A nanobody against a Bacteroidota nucleotidyltransferase domain-containing protein

The target, possibly one domain of the full protein, had this sequence: MDLISQNISQIRALCDQYHVRYLFAFGSAVRNDLKAGSDVDFLVDFESSDPIIYSDNYFALKFNLQQLFDRPIDLLEMKALSNQFIKQRIDQTKVLVYGRGN

The starting binder, a nanobody, had this sequence: QVQLQESGGGLVQAGGSLRLSCAASGSDFRIYASGWYRQAPGKEREFVATITRLGHTYYADSVKGRFTISRDNAKNTVYLQMNSLKPEDTAVYYCAVDARPLGSRYYFGDYWGQGTQVTVSS

In silico complex, binder last:
Amino acid sequence: MDLISQNISQIRALCDQYHVRYLFAFGSAVRNDLKAGSDVDFLVDFESSDPIIYSDNYFALKFNLQQLFDRPIDLLEMKALSNQFIKQRIDQTKVLVYGRGN
Amino acid sequence: QVQLQESGGGLVQAGGSLRLSCAASGSDFRIYASGWYRQAPGKEREFVATITRLGHTYYADSVKGRFTISRDNAKNTVYLQMNSLKPEDTAVYYCAVDARPLGSRYYFGDYWGQGTQVTVSS
């Protein structure tokens, strides 16, 4: 969480700019167990939009977060999660980073 | 399905330029992002550049200011203009596209080309 906490204002600004509804961190970033060069894992849900705008917002968020953290970003879409086993593992560790109810 | 054809690779002296092209063809697809990755022998594949459908561009730090990605939507073709080439730019360059509708898997590079070799001699 230290890496997330240190950048929280910029992360929230990116989420606002690119119409994120929810952003969660999970995996080693949450456990403070990141190694040099490790991916930072996020789970994202975007506001409803047409597919072109949606896709642009997805890539904008991903690449801006890569720039911010200076490392690879694994950006999973909540709508793409269909495997209940994977959902349960993520739910056990995920931490809310951005959401409605500012 | 999407089929990708890269072209424009080759041998060039340091300081020189090359322009890579990637033409996308196939039936019933919409491209949402197009980009380039590269892989040198014995190294992991690395991101180079991407351009989104609305025209926003993103570059790896190692190529900013030297490489320019662009697109011709009428031809379904993406280009990588590579200027001020260095020996460390030597790699196989892969074109990749995300050509799926809303709600598809999020990763970049759903469809990949076969690669084109770029060799920069000192």

The site centered on a target helix that displayed two aromatic rings, Phe59 and Phe63, beside the acidic Asp56. The binder's CDR1 and CDR3 loops met Phe59, while CDR2 hydrogen-bonded to Asp56 and shared Phe63 with the framework. Residues are numbered sequentially along each chain, without an antibody scheme.

All structures and binding outcomes here were predicted by computer, and none was measured. Each mutant was compared with the working design from which it was made, meaning the best sequence up to that point.

The first mutant had arginine in place of Thr50, a CDR2 residue that rested against the target's Phe63. The swap was predicted to destabilize the complex, and the model could not place the binder reliably. A long, charged side chain probably fitted poorly so close to the ring.

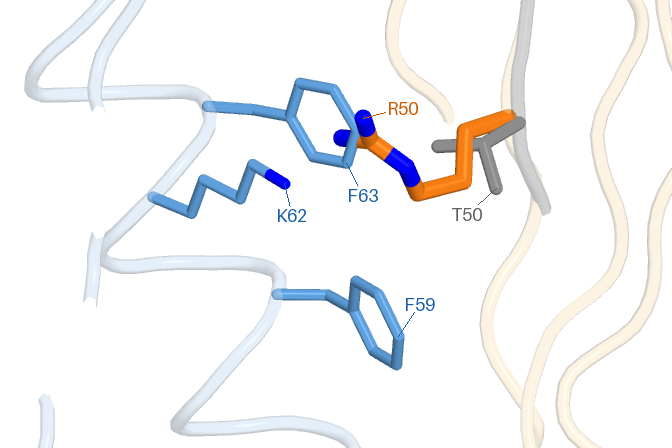
Arginine (orange) in place of Thr50 (gray), laid onto the earlier pose, with target Phe59, Lys62 and Phe63 (blue). Dashes in these pictures mark polar contacts in a single prediction; a bond that most other predictions lack is treated as absent in the text.

The next mutant carried aspartate in place of both Ser104 and Phe108 in CDR3. The serine had no regular partner, while the phenylalanine lay against the target's Phe59. Predicted binding was reduced, and no dependable binding geometry emerged. Trading an aromatic contact for a charge was a plausible cause, although the two swaps were not separated.

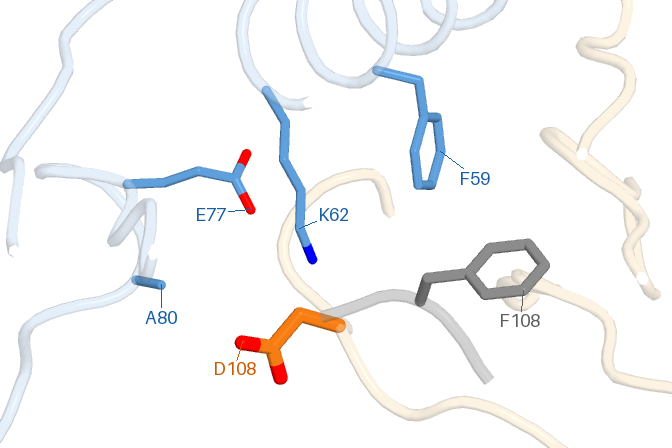
Aspartate in place of Phe108, laid onto the earlier pose, with target Phe59, Lys62, Glu77 and Ala80.

Glycine was then put in place of Tyr107, a CDR3 residue that only grazed the target's Tyr58. This was predicted to be advantageous, and the mutant became the working design. The backbone of Gly107 hydrogen-bonded to Glu77 on a target strand, and the neighboring binder residue, Tyr106, gained a hydrogen bond to target Lys79. Having no side chain and unusual torsional freedom, glycine may have let the loop bring its backbone closer.

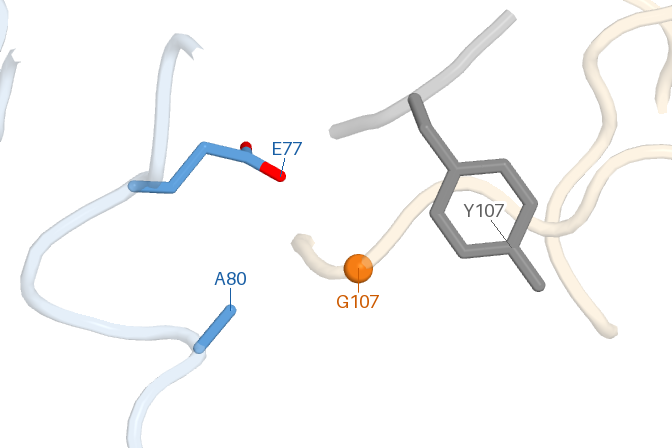
Glycine in place of Tyr107, with the earlier binder laid onto the mutant's pose beside target Glu77 and Ala80.

In CDR1, threonine was tried in place of Ser34, which made no consistent contact with the target. By the model, this mutant was less likely to bind, and its placement was uncertain. The contacts offered no explanation, though the added methyl group may have crowded the nanobody's own interior.

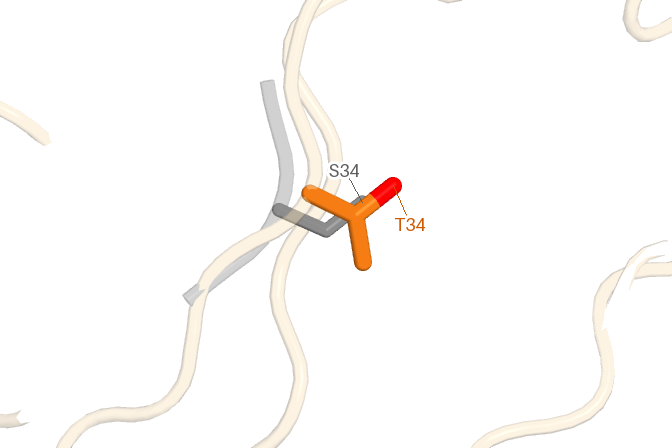
Threonine in place of Ser34, with no target residue close enough to draw.

Threonine also went in place of Asp110, a CDR3 residue without a steady partner on the target. Predicted binding was greatly improved, and the swap joined Gly107 in the working design. Thr110 had no steady partner either, and the hydrogen bond from binder Tyr106 to target Lys79 disappeared, so direct contacts did not account for the gain. Removing a negative charge may have altered the loop's shape or eased longer-range repulsion.

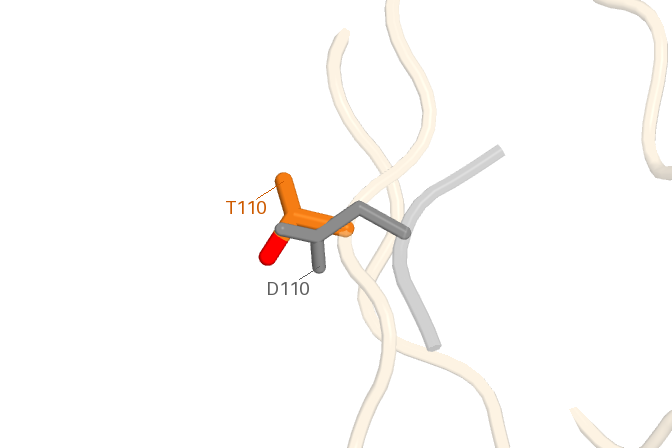
Threonine in place of Asp110, with no target residue within drawing range.

The following mutant restored tyrosine in place of Gly107, whose backbone bonded to the target's Glu77. The reversal was predicted to be highly damaging. Tyrosine merely brushed Glu77, and although contacts appeared elsewhere, binder Thr52 stopped packing against target Asp56 and binder Leu54 lost its backbone hydrogen bond to it. Bulk at position 107 apparently changed how the whole nanobody sat.

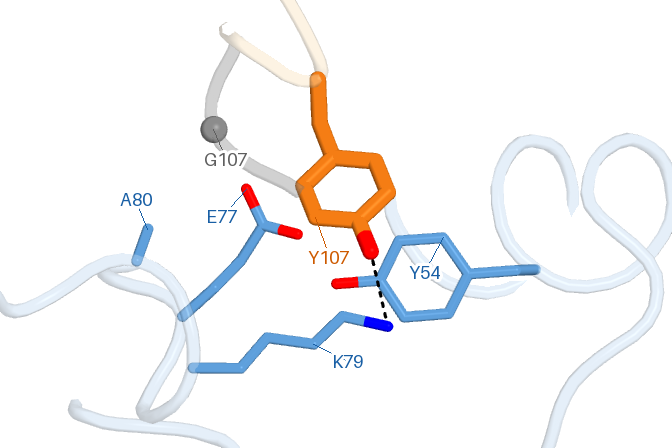
Tyrosine in place of Gly107, with target Tyr54, Glu77, Lys79 and Ala80.

Glycine was next tried in place of Tyr32, whose ring extended from CDR1 onto the target's Ile52 and Ser55. The swap was predicted to destabilize the complex severely, and the model found no convincing arrangement. Unlike the tyrosine at 107, this one had been packed against the target, and removing it probably cost useful surface while loosening the loop.

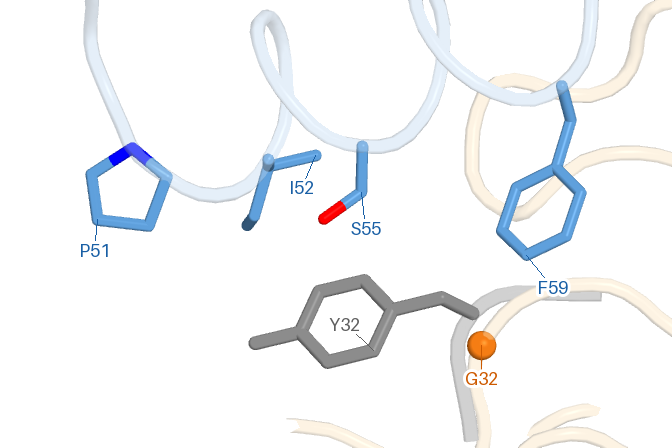
Glycine in place of Tyr32, laid onto the earlier pose, with target Pro51, Ile52, Ser55 and Phe59.

One position along, phenylalanine went in place of Ala33, which touched the target's Phe59. Predicted binding was sharply reduced. The new ring still met Phe59 but found no further partner. The contacts alone did not explain the loss, but a space suited to a methyl group may have been too tight for a ring.

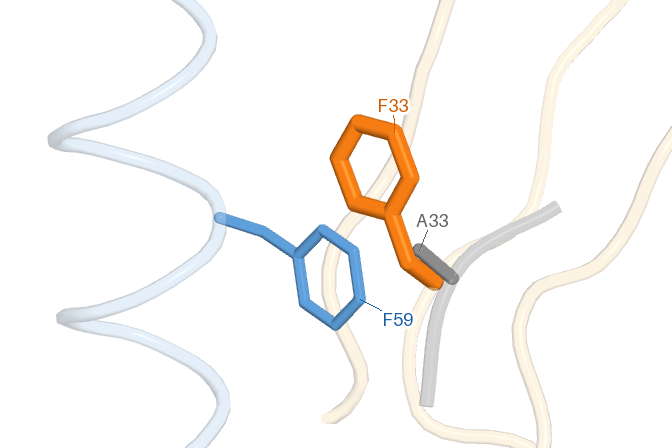
Phenylalanine in place of Ala33, with target Phe59.

A double mutant combined isoleucine in place of Leu54 with leucine in place of Phe108. In CDR2, Leu54 had touched target Ile52 and Asp56, bonding to the latter through its backbone, while Phe108 had nestled among target Ser55, Tyr58, Phe59 and Glu77. The pair was predicted to be very harmful and left the binder without a reliable position. Both swaps preserved hydrophobicity, which suggested that shape mattered, but either the altered branching or the missing ring could have been responsible.

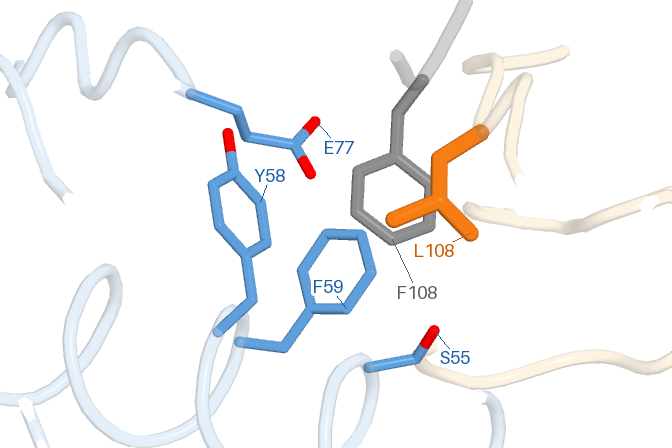
Leucine in place of Phe108, with target Ser55, Tyr58, Phe59 and Glu77.

Leucine was then put in place of the binder's Tyr58, a CDR2 residue lying against target Ala60 and Phe63. The model rated this mutant less likely to bind. Leucine kept Phe63 and reached target Asn64 and Gln67, and other residues gained packing too. However, binder Phe47 left Phe63, and binder Arg100 lost a hydrogen bond to target Ser55. The flat tyrosine ring may have covered this side of the helix better.

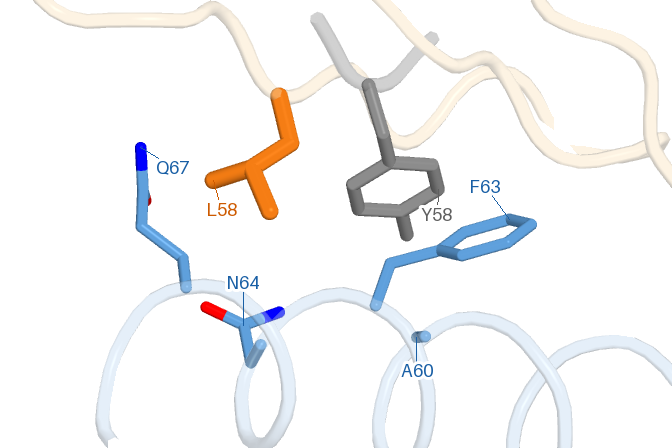
Leucine in place of binder Tyr58, with target Ala60, Phe63, Asn64 and Gln67.

Another CDR1 mutant had proline in place of Tyr32, the partner of target Ile52 and Ser55. It was predicted to be severely damaging, and no trustworthy complex was obtained. Since flexible glycine and rigid proline fared alike, loss of the tyrosine side chain was the simplest shared explanation, though both could also have distorted the loop.

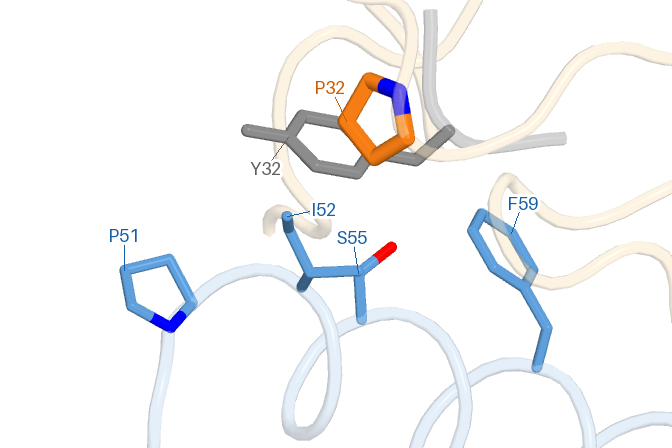
Proline in place of Tyr32, with target Pro51, Ile52, Ser55 and Phe59.

In CDR3, aspartate went in place of Tyr106, which lay across the target's Tyr54, Lys79 and Ala80. Predicted binding was greatly reduced. Aspartate scarcely reached Ala80, and the backbone bond from binder Gly107 to target Glu77 was among the contacts lost. New polar links, including a salt bridge from binder Arg100 to Glu77, did not compensate. The tyrosine had probably anchored this part of the loop.

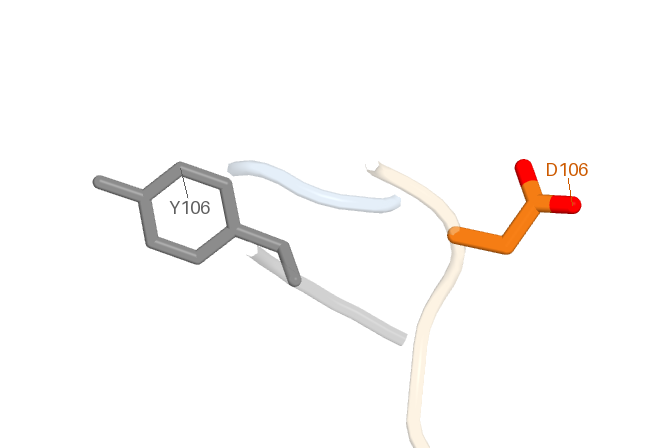
Aspartate in place of Tyr106, with the earlier binder laid onto the mutant's pose and no target residue near enough to draw.

Lysine was tried in place of the binder's His56, which hydrogen-bonded from CDR2 to the target's Asp56. The swap was predicted to be tolerated, with binding essentially unchanged, and the working design kept its histidine. Lysine made only glancing contact with Asp56. Either the hydrogen bond contributed little or attraction between the opposite charges made up for it.

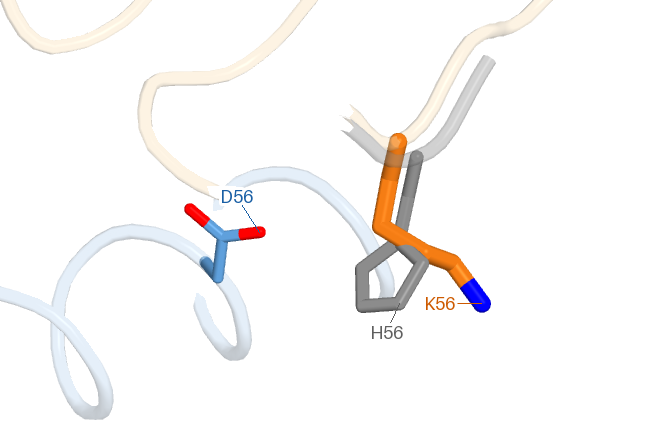
Lysine in place of binder His56, with target Asp56.

Next came leucine in place of Gly107, the backbone partner of target Glu77. This mutant was much less likely to bind, by the model. Leucine settled against target Ala80, binder Tyr106 lost its own contact there, and the bond to Glu77 vanished. Aliphatic and aromatic side chains had now both removed that bond, consistent with a need for minimal bulk or a backbone shape favored by glycine.

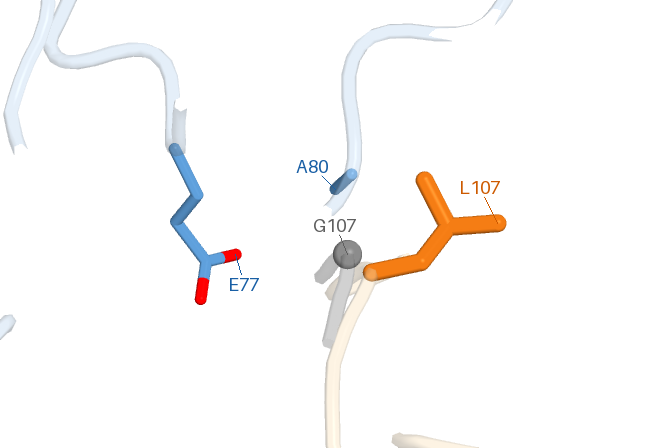
Leucine in place of Gly107, with target Glu77 and Ala80.

Another double mutant had tyrosine in place of Phe29 and glycine in place of Thr50. Phe29, in CDR1, had no regular target contact, whereas Thr50 touched target Phe63. The pair was predicted to stabilize the complex, and both swaps entered the working design. Tyr29 still lacked a partner and Gly50 hardly met Phe63, but the binder shifted. Its Tyr32 reached target Phe59, its Ala33 reached Phe63, and its framework Tyr37 hydrogen-bonded to target Gln66. In exchange, binder Tyr32 and Arg53 left target Ile52, and binder Arg100 lost its bond to target Ser55. Extra room at position 50 may have let the helix settle differently, in keeping with the arginine result, but neither swap was tested alone.

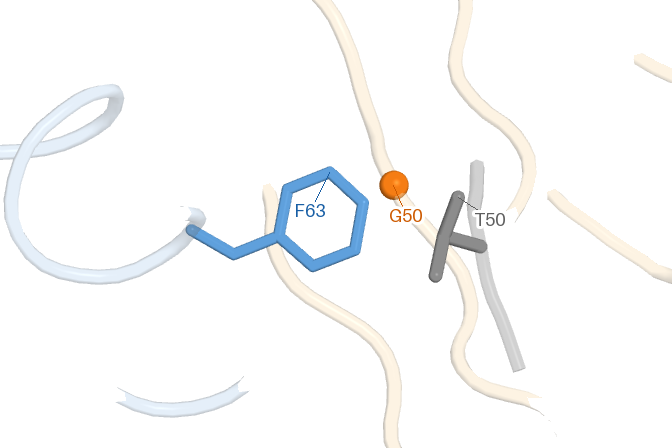
Glycine in place of Thr50, with target Phe63.

Leucine was then put in place of both Tyr58 and Asp98 of the binder. Tyr58 now touched target Phe63 and Gln67, while Asp98 in CDR3 lay against target Phe59 and formed a salt bridge with target Lys62. The combination was predicted to be very harmful, and the model could not settle on a binding mode. Loss of the salt bridge plausibly added to the cost seen earlier at position 58, though that single swap had been made in a different pose.

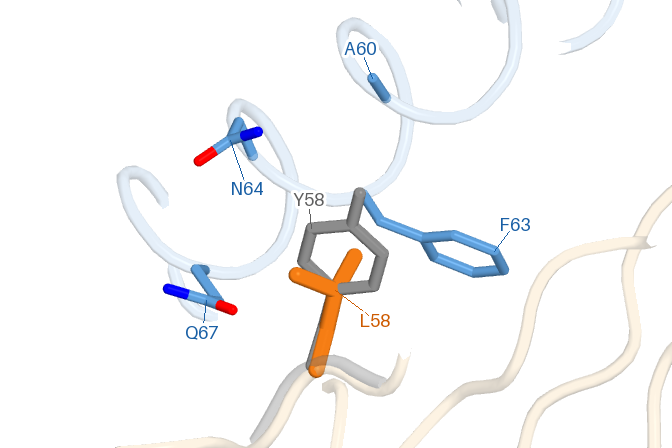
Leucine in place of binder Tyr58, laid onto the earlier pose, with target Ala60, Phe63, Asn64 and Gln67.

Isoleucine was tried in place of Thr57, a CDR2 residue with no consistent target contact. Predicted binding was reduced. Isoleucine found no partner either, so the contacts left this result unexplained.

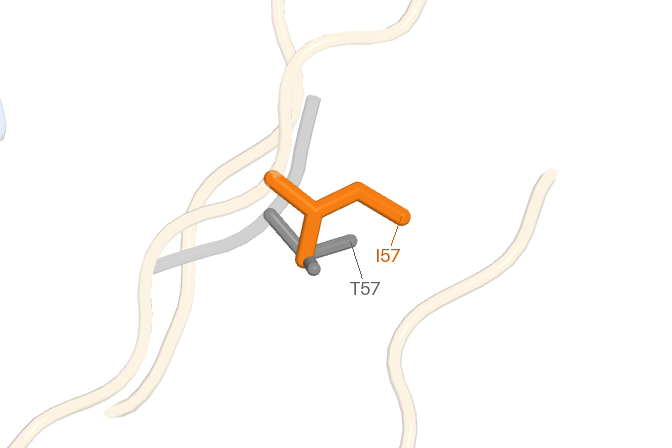
Isoleucine in place of Thr57, with no target residue close enough to show.

The best design overall had tyrosine in place of Phe29, glycine in place of both Thr50 and Tyr107, and threonine in place of Asp110. Its interface was modelled with confidence, and its predicted binding was greatly improved over the start. Its sequence was: QVQLQESGGGLVQAGGSLRLSCAASGSDYRIYASGWYRQAPGKEREFVAGITRLGHTYYADSVKGRFTISRDNAKNTVYLQMNSLKPEDTAVYYCAVDARPLGSRYGFGTYWGQGTQVTVSS

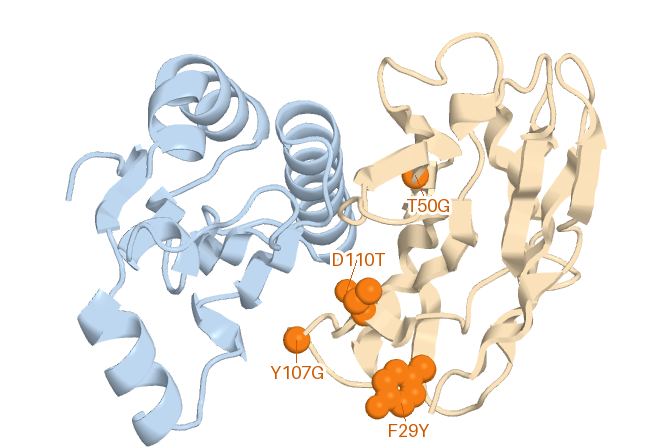
The whole final complex, with the target pale blue, the binder pale orange and the side chains that differ from the start as orange spheres.

Taken together, the predictions favored a binder that surrounded the target's Phe59 and Phe63 with aromatic side chains, supplied by binder Tyr32, Phe47, Tyr58 and Phe108. Single swaps supported the two tyrosines, whereas Phe108 was changed only in pairs and Phe47 was never varied. Among these rings the model preferred small residues: alanine at 33 and, in company with Tyr29, glycine at 50. In CDR3 it favored tyrosine at 106 against target Tyr54, Lys79 and Ala80, followed by glycine at 107 to present the backbone to target Glu77.

Polar contacts bordered this core. Binder Asp98 paired with target Lys62, and threonine, strongly preferred to aspartate at 110, also hydrogen-bonded to that lysine in the final pose. Opposite target Asp56, the binder could carry histidine or lysine. The predictions argued against bulk at binder positions 33, 50 and 107, against replacing the interface rings with small, aliphatic or acidic residues, and against assuming that residues without target contacts, such as Ser34 and Thr57, could be changed freely.